Study questions: a nanobody against a Bacteroidales thioesterase

The target is a thioesterase from Bacteroidales, possibly one domain of the full protein.
Target sequence: MKKIKNPWLHEPGYNCICCGPENPVGLHLEFWEDGEDVLTKWTPTQNYQGWIDTLHGGIQSMLLDEVAGWVVTRKLQTTGVTSSMEVKYLKPVSTRDKELVIRARLTRQMRNVAFIEGEIYNSNGEVCTKATLVYFCASKQKAEEMGFRGCELEEGAK
Starting nanobody, numbered like the target straight along the chain shown: QVQLQESGGGLVQSGGSLRLSCAASRNDLSSYIDGWYRQAPGNQRELVASITSNGKIKYVDSVKGRFTISRDIAENTVYLQMNSLNPEDTAVYYCKGRGFDGLFNVFYWGKGTQVTVSS
Every structure and every binding outcome below is computed by a model; nothing was measured in the laboratory.

1. The starting design is the first reference. In its third binding loop, CDR3, Val106 packs against the target's Lys142 and Glu145, while Asn105 only grazes the target's Met146. A variant carries phenylalanine in place of Asn105 and isoleucine in place of Val106. Does the extra bulk change binding? Result: No real change is predicted, and the reference stays as it was. Phe105 still only grazes Met146, and Ile106 keeps Glu145 but not Lys142. Nearby, the binder's Arg98 loses a hydrogen bond to the backbone of Met146. Added size probably brings little where the side chain finds no new surface to cover.

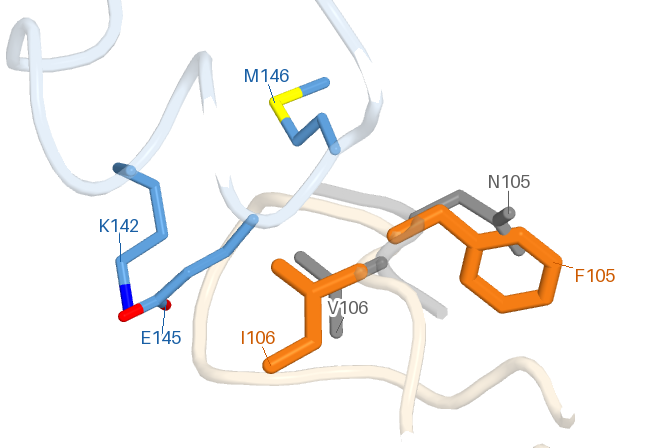
The substitutions phenylalanine for Asn105 and isoleucine for Val106, old side chains gray and new ones orange, with the target's Lys142, Glu145 and Met146 in blue. The close-ups each come from a single predicted structure, whose polar contacts are dashed; the description keeps to bonds found in a majority of the models.

2. Two CDR3 residues change next: glutamate in place of Asp101 and tryptophan in place of Phe104. Asp101 forms a salt bridge with the target's Lys142, though the like-charged Glu145 is close by. Phe104 packs into a patch made of the target's Gly80, Val81, Phe136, Cys137, Ala138, Lys142 and Met146. What do the two together do? Result: A predicted gain, so both substitutions are carried into the reference. The list of contacts is the same as before: Glu101 keeps the salt bridge and Trp104 covers the same patch. Tryptophan's larger aromatic surface may fill that patch better, but the two effects are not separated.

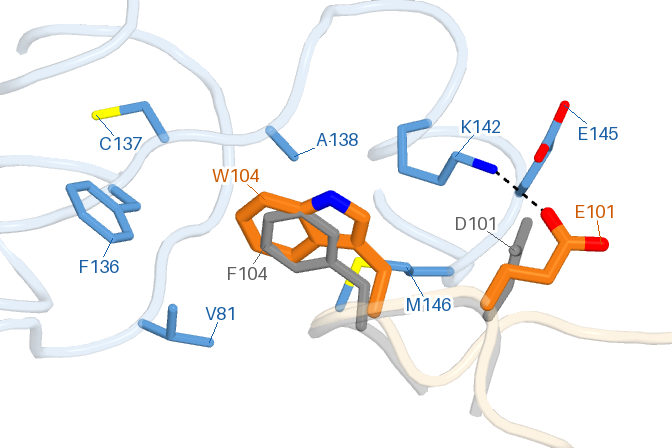
Tryptophan in place of Phe104 and glutamate in place of Asp101, near the target's Val81, Phe136, Cys137, Ala138, Lys142, Glu145 and Met146.

3. Four positions change here. In CDR2, leucine stands in place of Ser50, which packs on the target's Pro12, and aspartate in place of Thr52, which packs on Gly13. In CDR3, leucine stands in place of Trp104, on its broad patch, and in place of Phe107, which packs on the target's Glu11, Met146 and Gly147 while its backbone hydrogen-bonds with that of Glu145. Is the variant better than the reference? Result: It is predicted to impair binding severely, and none of the four is kept. Leu50 and Asp52 both rest on Pro12, and Asp52 also on Gly13. Leu107 keeps the backbone bond but loses Glu11, and Leu104 reaches only Lys142 and Met146. Leucine is probably too small to cover what tryptophan covered.

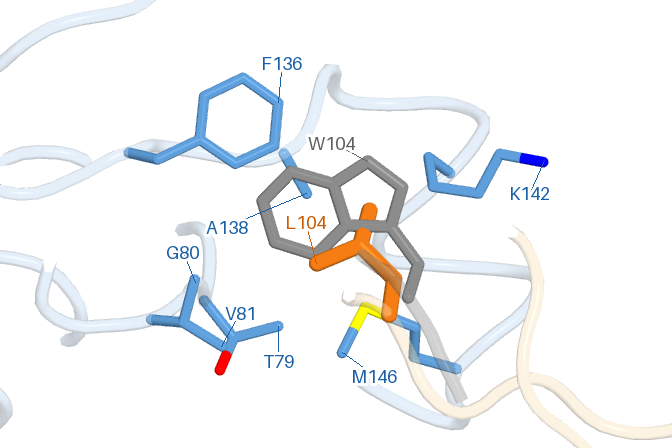
Leucine in place of Trp104, with the target's Thr79, Gly80, Val81, Phe136, Ala138, Lys142 and Met146.

4. Now CDR3 takes histidine in place of Arg98, proline in place of Asn105, methionine in place of Val106 and serine in place of Phe107. In the reference, Arg98 forms a salt bridge with the target's Glu11, Asn105 grazes Met146, Val106 packs on Glu145, and Phe107 packs on Glu11, Met146 and Gly147. How does the loop fare? Result: A large predicted loss; the reference is unchanged. The model finds no placement it trusts, so there are no new contacts to read. Serine offers far less surface than phenylalanine, which may contribute, but four changes came at once.

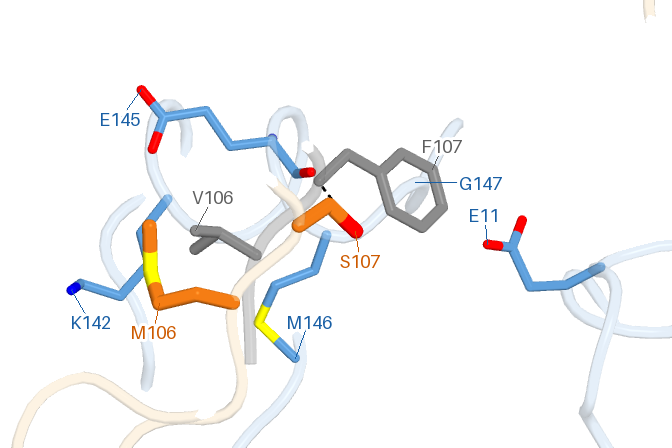
Serine in place of Phe107 and methionine in place of Val106, beside the target's Glu11, Lys142, Glu145, Met146 and Gly147.

5. A smaller change: tyrosine in place of Glu101, the partner of the target's Lys142, and phenylalanine in place of Asn105, which grazes Met146. Can an aromatic ring stand in for the acid? Result: Binding is predicted to be far weaker, and neither substitution is kept. The modelled complex is too uncertain for its contacts to be described. Tyrosine carries no negative charge to pair with Lys142, a likely part of the trouble, although the variant does not isolate it.

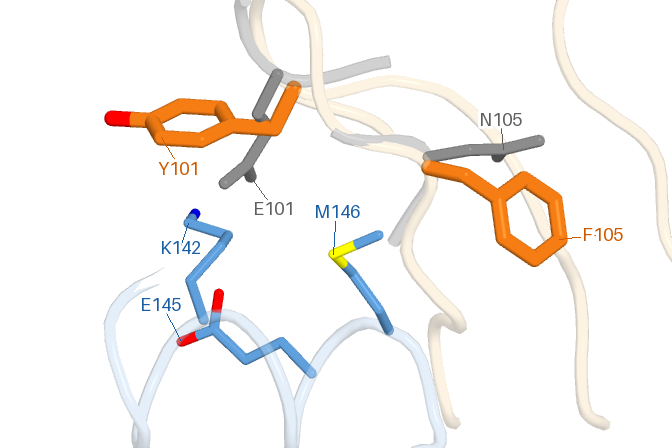
Tyrosine in place of Glu101 and phenylalanine in place of Asn105, with the target's Lys142, Glu145 and Met146.

6. This variant has asparagine in place of Arg98, isoleucine in place of Glu101, threonine in place of Asn105 and lysine in place of Phe107. Arg98 and Glu101 hold salt bridges to the target's Glu11 and Lys142, Asn105 grazes Met146, and Phe107 packs on Glu11, Met146 and Gly147. What follows when the charges are rearranged? Result: Another large predicted loss, with nothing carried forward. No reliable pose emerges. Two charged residues become neutral, so both salt bridges have lost their binder partner; that is a plausible cause, not a proven one.

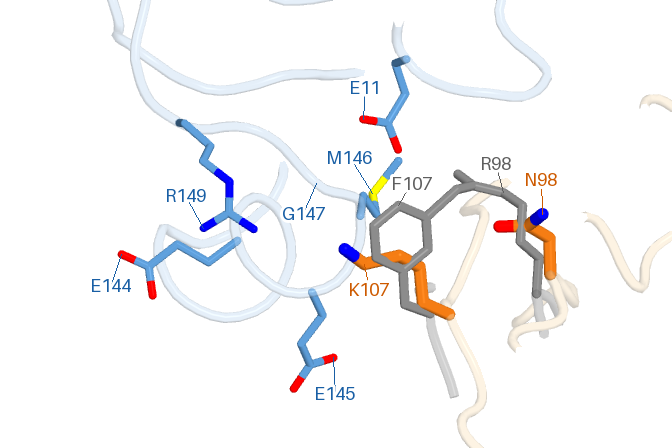
Lysine in place of Phe107 and asparagine in place of Arg98, near the target's Glu11, Glu144, Glu145, Met146, Gly147 and Arg149.

7. Here the substitutions span three loops: valine in place of Ser31 and threonine in place of Asp34 in CDR1, leucine in place of Thr52 in CDR2, and isoleucine in place of Leu103 in CDR3. Neither CDR1 residue has a steady contact with the target. Thr52 packs on Gly13, and Leu103 on Val81 and Phe136. Does the set help? Result: The variant is predicted to improve binding, and all four substitutions join the reference. Leu52 now packs on Pro12 as well as Gly13, and the binder's framework residue Leu47 also meets Pro12. Ile103 keeps its two contacts, while Arg98 loses its salt bridge with Glu11. Extra nonpolar contact around Pro12 may be behind the gain, though the credit belongs to the group.

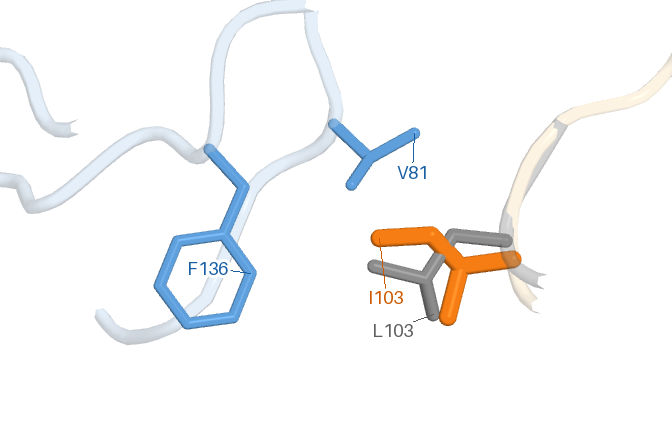
Isoleucine in place of Leu103, with the target's Val81 and Phe136.

8. Two aromatic residues of CDR3 change: phenylalanine in place of Trp104, which covers the patch from Gly80 to Met146, and serine in place of Phe107, which packs on the target's Glu11, Met146 and Gly147. Is a smaller ring, beside a small polar residue, enough? Result: A predicted loss, so the reference keeps Trp104 and Phe107. Phe104 no longer packs on Gly80 or Phe136. Ser107 retains the backbone bond with Glu145 and adds a side-chain hydrogen bond to that residue's backbone, but its packing is gone. Arg98 regains its salt bridge with Glu11 and its bond to the backbone of Met146. These polar gains apparently do not repay the lost surface.

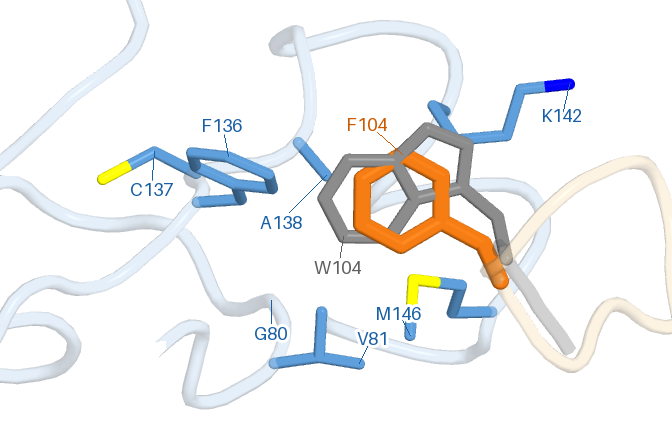
Phenylalanine in place of Trp104, with the target's Gly80, Val81, Phe136, Cys137, Ala138, Lys142 and Met146.

9. Next come serine in place of Asp28 and glutamate in place of Tyr32, both in CDR1, with lysine in place of Arg98 and leucine in place of Asn105 in CDR3. In the current reference the first three have no steady contact with the target, and Asn105 only grazes Met146. Can such positions matter? Result: There is a predicted gain, and all four are carried forward. Yet the new residues touch the target no more than the old ones did, and Ile103 now merely brushes Val81. The contacts do not explain the improvement.

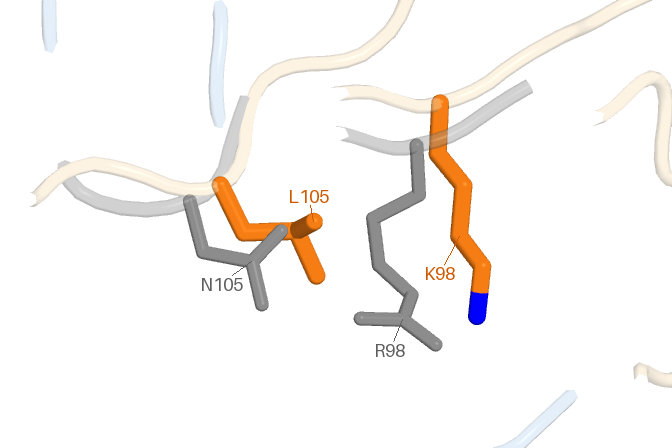
Leucine in place of Asn105 and lysine in place of Arg98, where no target residue is close enough to be drawn.

10. Asparagine now stands in place of Leu105, which grazes the target's Met146, and tyrosine in place of Phe107, which packs on Glu11, Met146 and Gly147. Does a hydroxyl group on the ring at 107 add anything? Result: The pair is predicted to impair binding, and the reference stands. Tyr107 keeps the packing and the backbone bond and gains a hydrogen bond to Glu11. Asn105 still only grazes Met146, but Leu52 loses its contact with Pro12. That lost nonpolar contact may outweigh the new hydrogen bond.

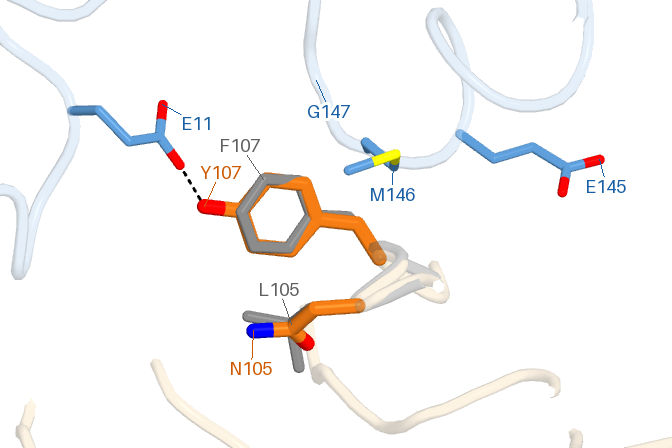
Tyrosine in place of Phe107 and asparagine in place of Leu105, near the target's Glu11, Glu145, Met146 and Gly147.

11. A variant brings tryptophan in place of Leu52, valine in place of Trp104, tryptophan in place of Leu105 and histidine in place of Phe107. Leu52 packs on the target's Pro12 and Gly13, Trp104 on its wide patch, and Phe107 on Glu11, Met146 and Gly147; Leu105 barely reaches Met146. Can bulk be moved from 104 to its neighbors? Result: The predicted loss is large, and the reference is kept. The model gives no pose firm enough to interpret. Valine is much smaller than tryptophan and would probably leave the patch poorly covered.

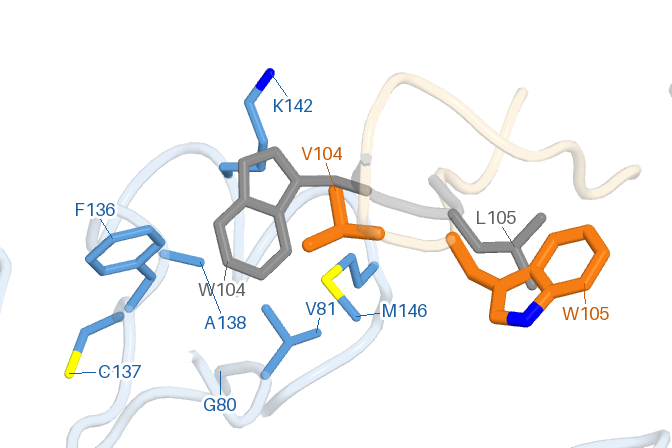
Valine in place of Trp104 and tryptophan in place of Leu105, with the target's Gly80, Val81, Phe136, Cys137, Ala138, Lys142 and Met146.

12. The next set is tyrosine in place of Leu52, leucine in place of Lys96, isoleucine in place of Leu105 and methionine in place of Phe107. Lys96, in CDR3, forms a salt bridge with the target's Glu11. Leu52 packs on Pro12 and Gly13, Phe107 on Glu11, Met146 and Gly147, and Leu105 grazes Met146. Is the lysine's charge needed? Result: Binding is predicted to suffer greatly, and no substitution is retained. Where the loops would settle is unclear in the model. Leucine cannot pair with the charge of Glu11, which fits the result without proving the cause.

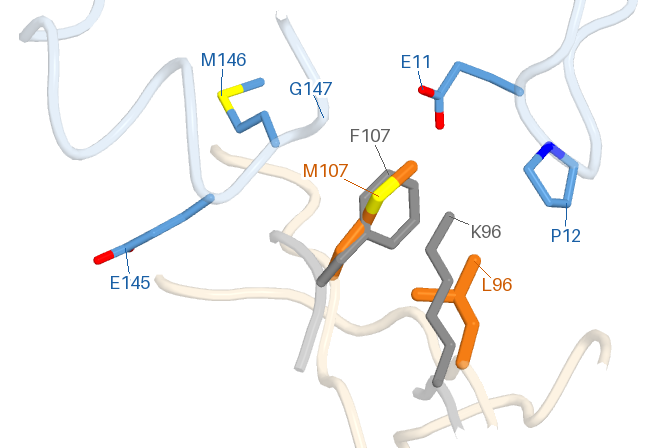
Methionine in place of Phe107 and leucine in place of Lys96, with the target's Glu11, Pro12, Glu145, Met146 and Gly147.

13. Consider aspartate in place of both Lys96 and Glu101, tyrosine in place of Leu105 and tryptophan in place of Phe107. Lys96 pairs with the target's Glu11 and Glu101 with its Lys142; Leu105 touches Met146 lightly, and Phe107 packs on Glu11, Met146 and Gly147. What does reversing the charge at 96 do in this company? Result: A severe predicted loss leaves the reference in place, again without a trustworthy pose. Aspartate at 96 would put a negative charge where a positive one faced Glu11, so repulsion is a reasonable suspicion.

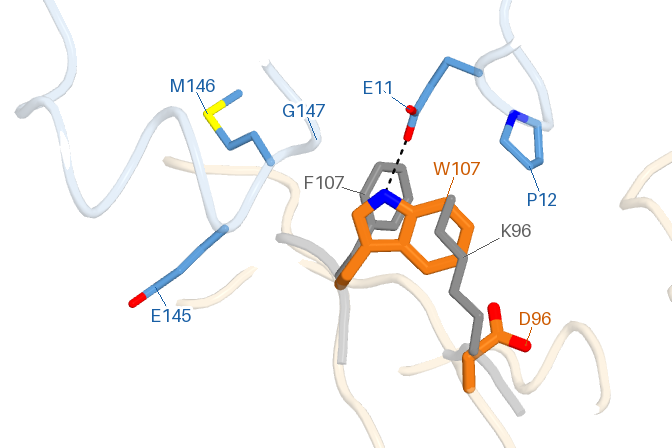
Tryptophan in place of Phe107 and aspartate in place of Lys96, near the target's Glu11, Pro12, Glu145, Met146 and Gly147.

14. Two nonpolar CDR3 residues are trimmed: valine in place of Ile103, which lightly touches the target's Val81, and alanine in place of Val106, which packs on Glu145. How much can such modest cuts matter? Result: A great deal, by prediction: binding falls sharply and both substitutions are dropped. The model is not sure of any arrangement. Both new side chains are smaller and offer less nonpolar surface, though such slight starting contacts hardly account for so large a drop.

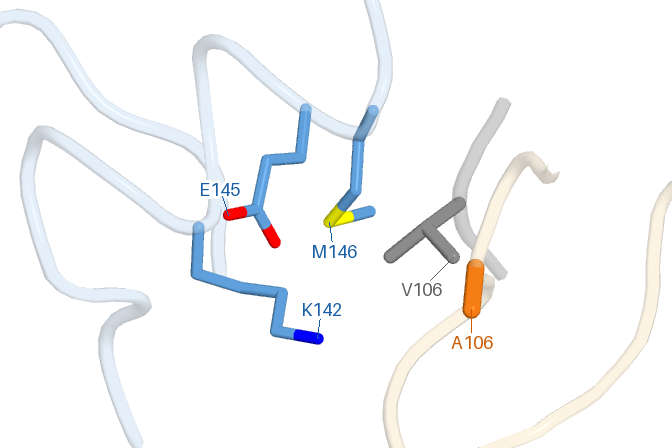
Alanine in place of Val106, with the target's Lys142, Glu145 and Met146.

15. This variant has isoleucine in place of Ser50, histidine in place of Lys96, phenylalanine in place of Ile103 and lysine in place of Phe107. Ser50 packs on the target's Pro12, Lys96 pairs with Glu11, Ile103 brushes Val81, and Phe107 packs on Glu11, Met146 and Gly147. Can a lysine at 107 take over from the one at 96? Result: It is predicted to bind far less well, and the reference remains. Lys107 does form a salt bridge with Glu11 and keeps the backbone bond, Met146 and Gly147. Ile50 still packs on Pro12 and Phe103 packs on Phe136, but His96 has no steady contact and Leu52 loses Gly13. Moving the positive charge seems not to make up for losing the original arrangement.

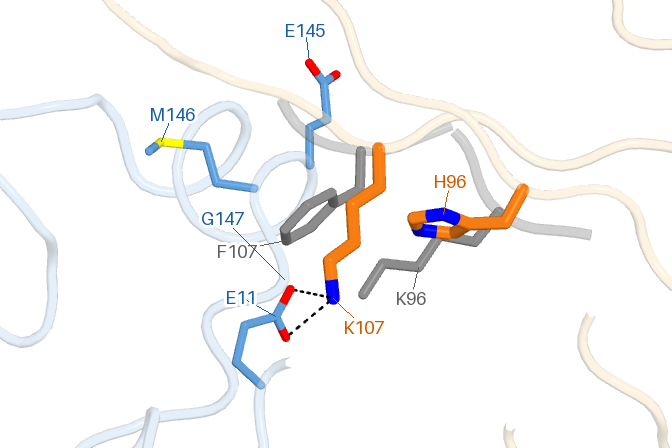
Lysine in place of Phe107 and histidine in place of Lys96, with the target's Glu11, Glu145, Met146 and Gly147.

16. Last in this set are phenylalanine in place of Leu52, tyrosine in place of Trp104, and asparagine in place of both Leu105 and Val106. Leu52 packs on the target's Pro12 and Gly13, Trp104 on its broad patch, and Val106 on Glu145, while Leu105 grazes Met146. Will another aromatic residue serve at 104? Result: Not in this combination: the predicted loss is large, and the reference holds. No dependable contacts can be listed. Tyrosine is smaller and more polar than tryptophan, so it may suit the largely nonpolar patch less well.

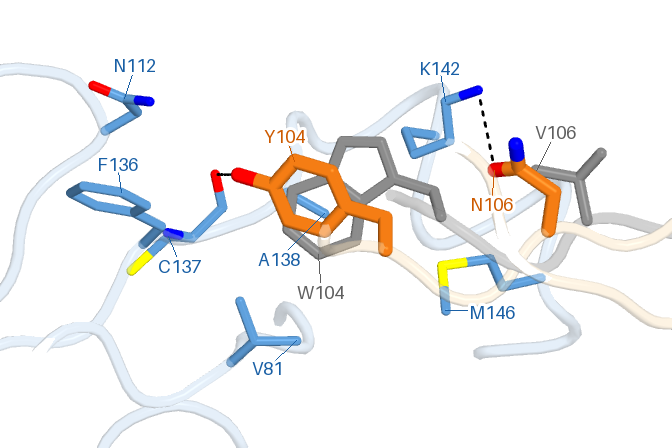
Tyrosine in place of Trp104 and asparagine in place of Val106, near the target's Val81, Asn112, Phe136, Cys137, Ala138, Lys142 and Met146.

The best design overall is the variant from question 9, which combines the substitutions kept in questions 2, 7 and 9. Its predicted gain over the starting design is large.
Final sequence: QVQLQESGGGLVQSGGSLRLSCAASRNSLSVEITGWYRQAPGNQRELVASILSNGKIKYVDSVKGRFTISRDIAENTVYLQMNSLNPEDTAVYYCKGKGFEGIWLVFYWGKGTQVTVSS

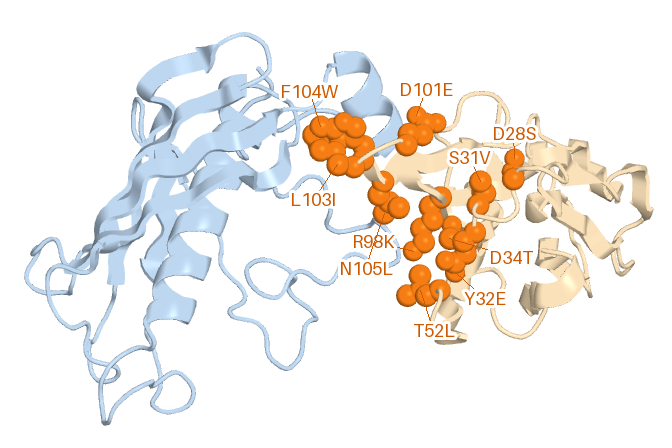
The whole final complex, target pale blue and binder pale orange, with side chains that differ from the start shown as orange spheres.

What does this target want from a binder? The predictions favor a large aromatic side chain at 104, lying on the patch from Gly80 to Met146. Tryptophan is the best found; phenylalanine, tyrosine, leucine and valine all appear in losing variants, though never alone. At 107 they favor phenylalanine, whose packing on Glu11, Met146 and Gly147 no tested replacement improved on, again always in company.

Charge should complement the target: a positive lysine at 96 facing Glu11, and an acid at 101 facing Lys142, despite Glu145 nearby. Neutral or reversed charges at these places are best avoided, with the caution that other changes came with them.

Near Pro12 and Gly13, leucine at 52 is favored over the aspartate and aromatic residues tried, and the small serine at 50 is worth keeping. Isoleucine at 103 and valine at 106 also look worth holding, since trimming both together is predicted to be costly. Position 105 only grazes the target and teaches little by itself. The gains that came with changes in CDR1 and at 98 are a reminder that residues without steady contacts may still matter, for reasons the contacts do not show.